The antibody Fv studied here covers a surface of a winged helix-turn-helix transcriptional regulator that runs from an acidic helix across arginine-rich strands and a neighbouring loop. All structures and binding outcomes are computer predictions, not measurements.

Target sequence: MMTIYEALAEPMRRRILDLLRERPRLVGELVDLLGVSQPLVSKHLRVLREVELVRVRQDAQRHWYELRLEPLMEIDDWLASYRRLWESNFERLDDLLNKLQDEENQHDESHSDR

Starting Fv: VH: QVQLVQSGAEVKKPGASVKVSCKASGYKFRYFAIHWVRQAPGQGLEWMGYINPYRDETNYHQNFKDRVTMTRDTSISTAYMELSRLRSDDTAVYYCARAQSSVFPYSDFAPWGQGTTVTVSS VL: DIVMSQSPSSLSASVGDRVTITCKSSQSLDYGYDDGFAVAWYQQKPGKSPKLLIYWAAIRESGVPDRFSGSGSGTDFTLTISSLQPEDFATYYCQQSYRGSTFGQGTKLEIK

Predicted structure:
């Protein structure tokens, strides 16, 4: 099975997701907006469906595609752990800088007392 | 099983506040909005607002925005609705319901909680 | 707010009857290629919470019997029960989710 990252690497698939961000759309509407063939759009939609970034809902003879945010929310959760690490490192840097300032003040006072 | 279980019935005096809880299970709580809908005795459904637990985003109907606060605790998959300055016409059953779309701020609702009866009487 | 005007307000029918409940929005619920995907129908039995029947105007929720169907576009939407069963006694609500969320006032369905 293709990974979500492989699915997102293709610029056409990202354009499809951007269009679905606004509202659900029929395949024909995506074809019109993207200016490419219906077989190509359908192929990309199949890939997006396999990684659960879209789903199809049927209304009689029509197939509506809608965006699913769940896989992107999982990526965002993963990235948040790196953001927290980065934020934590700035907090530790601030603490270190404060300690060095205090130690410089104590060292300078000790050095002066000589 | 996707499920929403609400806190028990409450009896309040005018001017008080009530806080109703809605505990979700069987799905990723952070990914779907929780809407609150109330129903006065013998009346229809009245939408109050929603909370999106992903970013703690809220949107309140104009009729309630000065008195309602919706919150969540993602660590226990629970949404809360607090209504202040209660009056007798706030007597109703209060429902939580999950939006079925993770994308659009408004959608169809499934499932619904079992409802919490709030009675406001002097 | 978009008003959802539901009719009739109450209805008496016999088991086996075909019933139709209508909902009219105060403005078009148009999303371009198709109207009405922002419309849902709910069933509520006495003392119970609402249950989703139909979403996107016409799509049955999982587990909903085939006798329930929805249709409509623009401002006019209908819920049809093709052959009424004893368990269908309930109040039915339409909902728009196009801008904000509003419910129709309800239709109480009673058996004769």
């Amino acid at each position: 099975m293709m990974t979500i990252y492989e699915a997102l690497a293709e610029p056409m698939r990202r354009r499809i997701l951007d269009l679905l961000r606004e509202r659900p759309r029929l395949v024909g509407e995506l074809v019109d907006l993207l200016g490419v063939s219906q077989p190509l759009v359908s192929k990309h939609l199949r890939v997006l469906r396999e990684v659960e970034l879209v789903r199809v809902r049927q209304d009689a003879q029509r197939h509506w595609y809608e965006l699913r945010l769940e896989p992107l929310m999982e990526i965002d959760d993963w990235l948040a752990s790196y953001r927290r690490l980065w934020e934590s490192n700035f907090e530790r840097l601030d603490d270190l800088l404060n300690k060095l300032q205090d130690e410089e003040n104590q060292h300078d006072e000790s050095h002066s007392d000589r | 099983q996707v499920q929403l279980v609400q806190s028990g019935a409450e009896v309040k005096k005018p001017g008080a506040s009530v806080k109703v809880s809605c505990k979700a299970s069987g799905y990723k709580f952070r990914y779907f909005a929780i809407h609150w809908v109330r129903q006065a005795p013998g009346q229809g459904l009245e939408w109050m607002g929603y909370i999106n637990p992903y970013r703690d985003e809220t949107n309140y109907h104009q009729n309630f925005k000065d008195r309602v606060t919706m919150t969540r605790d993602t660590s226990i998959s629970t949404a809360y609705m607090e209504l202040s300055r209660l009056r007798s016409d706030d007597t109703a059953v209060y429902y939580c319901a999950r939006a079925q779309s993770s994308v659009f701020p408004y959608s169809d609702f499934a499932p619904w909680g079992q409802g919490t009866t709030v009675t406001v009487s002097s | 707010d978009i008003v959802m005007s539901q009719s009739p307000s109450s209805l008496s029918a016999s088991v086996g009857d075909r019933v139709t409940i209508t909902c009219k929005s105060s403005q078009s619920l148009d999303y371009g290629y198709d109207d009405g995907f922002a419309v849902a129908w709910y069933q509520q039995k006495p003392g119970k919470s609402p249950k989703l029947l139909i979403y996107w105007a016409a799509i049955r929720e999982s587990g909903v019997p085939d006798r329930f169907s929805g249709s409509g576009s623009g401002t006019d939407f209908t819920l049809t029960i093709s052959s009424l069963q004893p368990e269908d006694f309930a109040t039915y609500y339409c909902q728009q989710s196009y801008r904000g969320s509003t419910f129709g006032q309800g239709t109480k369905l009673e058996i004769k």

Binder residues carry H: or L: for the heavy or light chain, and target residues have no prefix. Numbering is sequential along each chain. Each trial is compared with the parent, the best design so far.

Trial 1 makes H:Y31D and H:F32N in CDR-H1, where the tyrosine lies against E70, M73 and E74 and the phenylalanine against E70. Computed binding goes down. The variant cannot be placed reliably, but removing both rings and bringing a carboxylate to an acidic helix is plausibly unfavorable.

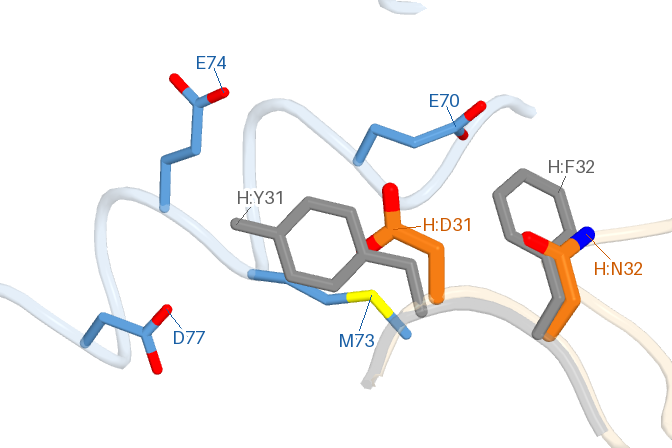
H:Y31D and H:F32N, overlaid on the parent's pose near E70, M73 and E74, with old side chains gray, new ones orange and target residues blue. Each close-up shows one of several predicted models, with close polar atoms joined by dashes; the text counts only contacts that most of the models share.

Trial 2 pairs H:Y31W, on that same helix, with H:S102R in CDR-H3, whose serine hydrogen-bonds to E70 and the L69 backbone. The pair is predicted to weaken binding. The pose is uncertain; the larger side chains may not fit.

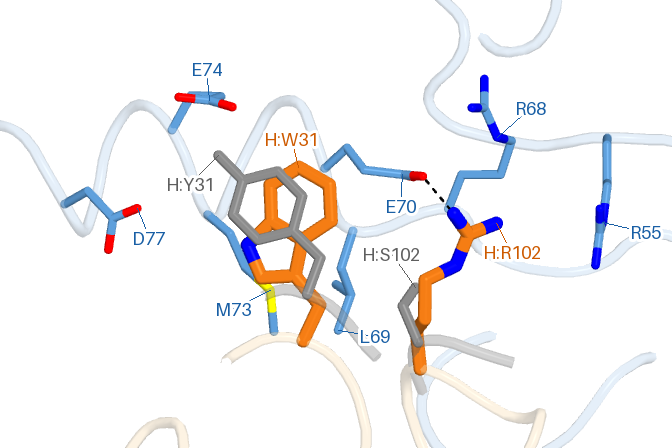
H:S102R and H:Y31W beside L69, E70, M73 and E74.

Trial 3 replaces that hydrogen-bonding serine through H:S102Y and adds L:Y55F at a framework tyrosine resting on R57. The combination is predicted to be damaging. No dependable structure emerges, though losing the serine's bonds is a possible cause.

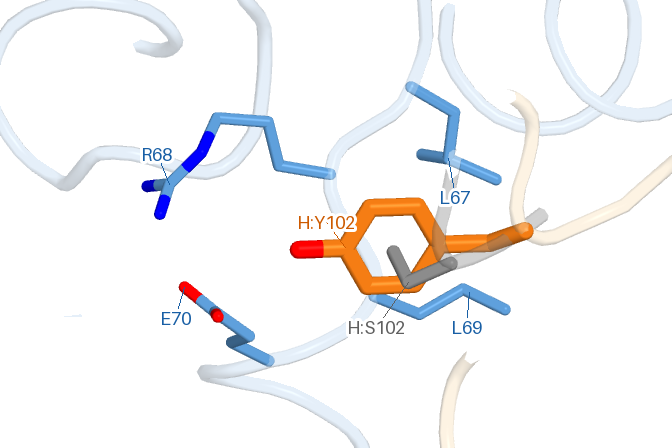
H:S102Y near L67, R68, L69 and E70.

Trial 4 introduces L:Y33N in CDR-L1 and L:W56R in CDR-L2. The tyrosine touches E29 and hydrogen-bonds to D32, while the tryptophan contacts P24, R57, W64 and E66. Computed binding falls. The geometry is unresolved, but an arginine near R57 could replace broad aromatic packing with repulsion.

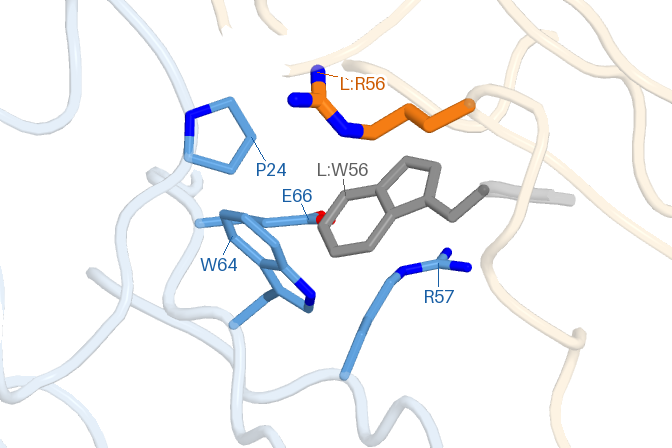
L:W56R among P24, R57, W64 and E66.

Trial 5 combines H:F104R in CDR-H3 with L:A58E in CDR-L2. The phenylalanine lies over E22, R23 and P24, and the alanine only grazes D59. Computed binding rises sharply, and both changes are kept. H:R104 has no stable target partner, whereas L:E58 forms a salt bridge with R62 and leans on W64. The pose shifts, adding salt bridges from H:K28 to E74 and H:R55 to D76. L:Y33 leaves E29 and takes over backbone bonding to R23 from L:Y31. Better charge pairing probably helps, although neither change is tested alone.

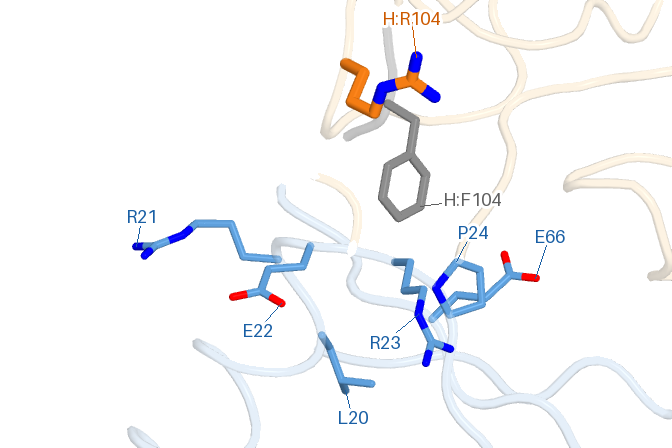
H:F104R beside E22, R23 and P24.

Trial 6 makes H:Y54R in CDR-H2 and H:Q100H in CDR-H3. The tyrosine contacts and hydrogen-bonds to M73 and D76; the glutamine scarcely reaches R55 and R57. The pair is predicted to be advantageous and joins the parent. H:R54 stays against M73 and forms salt bridges with D76 and D77, while H:H100 hydrogen-bonds to R55. Arginine seems suited to this helix, offering an aliphatic stem to methionine and a positive tip to the acids, but either change may contribute.

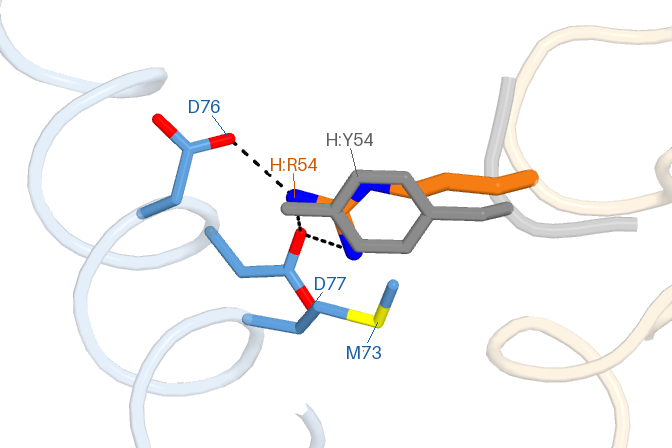
H:Y54R with M73, D76 and D77.

Trial 7 tests H:Y31N with H:S102F. The tyrosine now hydrogen-bonds to D77 as well as covering E70, M73 and E74, and the serine still bonds to L69 and E70. Predicted binding drops steeply. There is no trustworthy pose, but the result again suggests that H:102 needs a small polar residue.

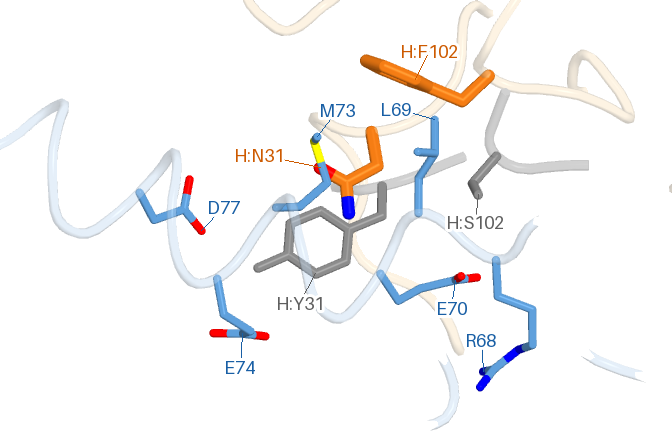
H:Y31N and H:S102F near L69, E70, M73 and D77.

Trial 8 removes the same helix-facing ring with H:Y31A and adds L:Y33R, at a residue making a backbone hydrogen bond with R23. The changes are predicted to be tolerated, with binding about level, and the parent is retained. H:A31 touches only M73, and L:R33 makes no lasting contact. Neither tyrosine appears indispensable, and the contacts do not explain why their loss costs so little.

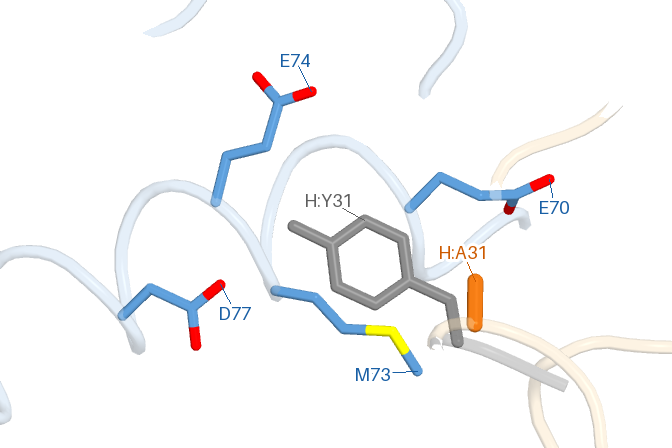
H:Y31A facing E70, M73, E74 and D77.

Trial 9 couples H:Y31V, again on the helix, with L:D34E in CDR-L1, where the aspartate sits near E22 and forms salt bridges with R23 and R25. Computed binding declines. Valine keeps E70 and M73 but loses E74 and D77. Glutamate retains the R25 bridge and a backbone bond with R23, but not the R23 bridge. Since alanine was tolerated at H:31, the longer acid or valine's branched shape may be responsible.

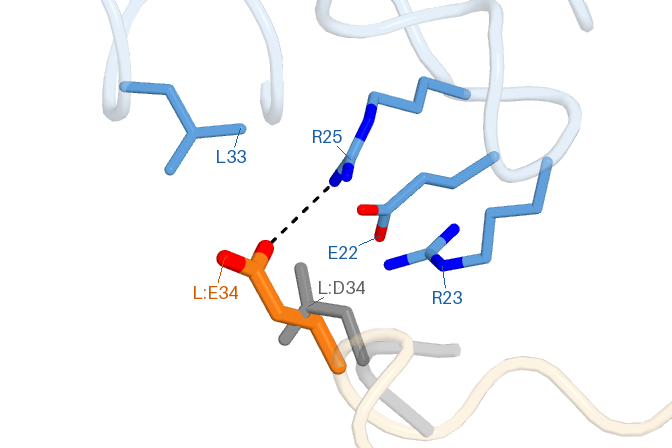
L:D34E near E22, R23 and R25.

Trial 10 makes H:Y31F, deleting the hydroxyl of the tyrosine bonded to D77, and H:H100E, replacing the histidine bonded to R55. This is predicted to weaken binding greatly. Phenylalanine preserves the ring's packing, and H:E100 forms salt bridges with R55 and R57 but lies close to E66. L:Y33 also loses its bond to R23. Repulsion from E66 and the lost hydrogen bonds may outweigh the new bridges.

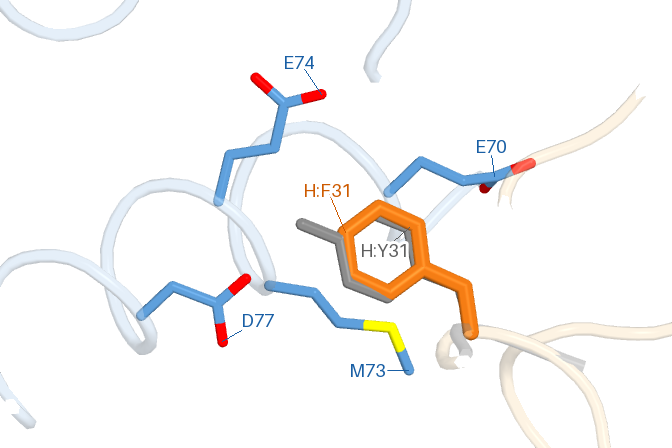
H:Y31F alongside E70, M73, E74 and D77.

Trial 11 alters CDR-L2 with L:W56L and L:E61D. In this parent the tryptophan covers R23 and P24, and the glutamate pairs with R57. Computed binding goes down markedly. Aspartate keeps the salt bridge, but leucine reaches only P24, and the L:Y33 bond to R23 disappears. Reduced packing against the loop is the likelier cause.

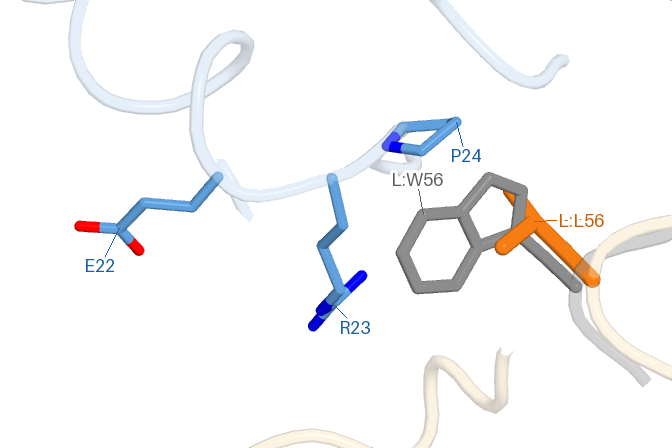
L:W56L next to E22, R23 and P24.

Trial 12 brings together H:R30M in CDR-H1 and H:V103W in CDR-H3. The arginine pairs with D77, and the valine nestles against L67 and L69. The changes are predicted to be severely damaging. Methionine finds no steady partner, and the H:K28 and H:R55 salt bridges vanish too. Tryptophan adds contacts with R21, E22 and R23, but its bulk may displace the heavy chain from the acidic helix.

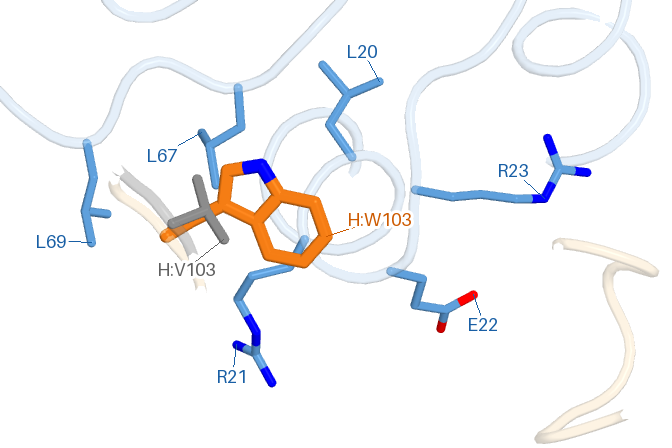
H:V103W amid R21, E22, R23, L67 and L69.

Trial 13 makes H:K28N in CDR-H1 and L:D35G in CDR-L1. The lysine forms a salt bridge with E74, and the aspartate brushes R23. Computed binding goes up, and both changes are carried forward. The contacts do not explain this: asparagine has no stable partner, glycine still only brushes R23, the H:R55 bridge to D76 is lost, and L:D34 approaches the like-charged E29. Glycine might let the loop relax.

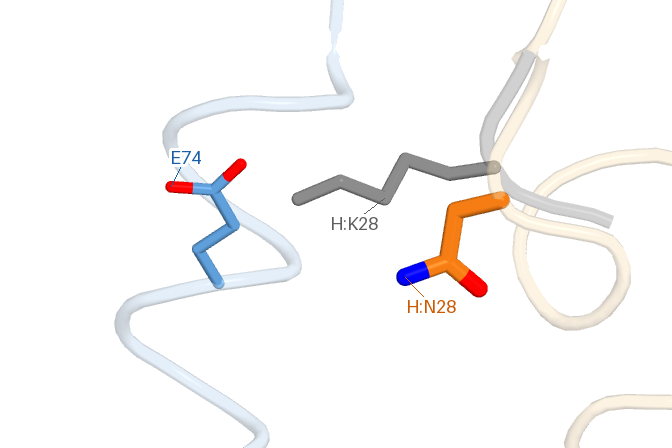
H:K28N near E74.

Trial 14 combines H:Y31L, at the tyrosine spanning E70, M73, E74 and D77, with L:G32S, at a CDR-L1 glycine in marginal contact with E22. A large loss of binding is predicted. Leucine holds only E70 and M73. R23 gains a hydrogen bond from the serine and a salt bridge from L:D34, but loses its bond with L:Y33. A poorly fitting leucine or a strained light-chain loop could account for the loss.

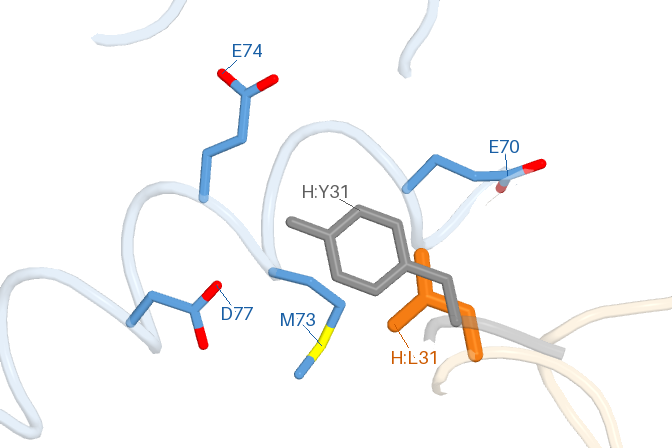
H:Y31L opposite E70, M73, E74 and D77.

The best design is that of trial 13, carrying H:K28N, H:Y54R, H:Q100H, H:F104R, L:D35G and L:A58E. Its interface is modelled with confidence, and its predicted binding is far stronger than that of the starting Fv.

Final Fv: VH: QVQLVQSGAEVKKPGASVKVSCKASGYNFRYFAIHWVRQAPGQGLEWMGYINPRRDETNYHQNFKDRVTMTRDTSISTAYMELSRLRSDDTAVYYCARAHSSVRPYSDFAPWGQGTTVTVSS VL: DIVMSQSPSSLSASVGDRVTITCKSSQSLDYGYDGGFAVAWYQQKPGKSPKLLIYWAEIRESGVPDRFSGSGSGTDFTLTISSLQPEDFATYYCQQSYRGSTFGQGTKLEIK

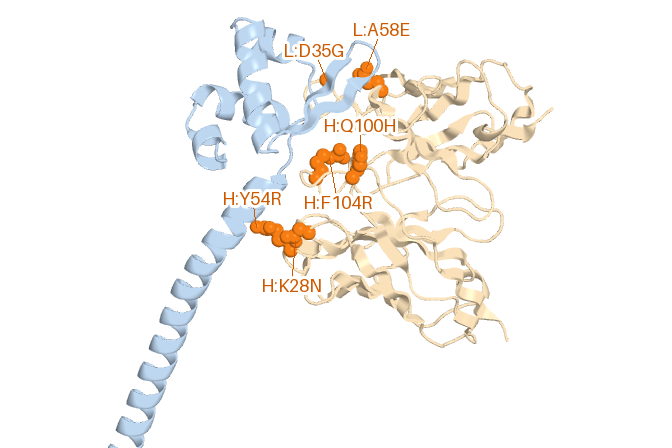
The final complex, with the target pale blue, the binder pale orange and side chains that differ from the start as orange spheres.

Overall, the predictions favor a binder that matches the target's separate charged patches. On the acidic helix, they favor arginines at H:30 for D77 and at H:54 for D76 and D77. On the basic side, they favor acids at L:58, L:61 and L:34 for R62, R57 and R25, respectively, with L:R60 meeting D59. Between the patches, the preferred residues are a small hydrogen-bonding serine at H:102, a compact valine at H:103 against L67 and L69, and a broad aromatic at L:56 over R23 and P24. H:Y31 and H:F32 add packing on the helix, although alanine at H:31 is tolerated in one pairing.

The predictions disfavor bulk at H:102 or H:103, an acid at H:100 near E66, and leucine or arginine at L:56. Because every change was tested alongside another, these preferences remain inferences, and an added contact or salt bridge does not by itself ensure better computed binding.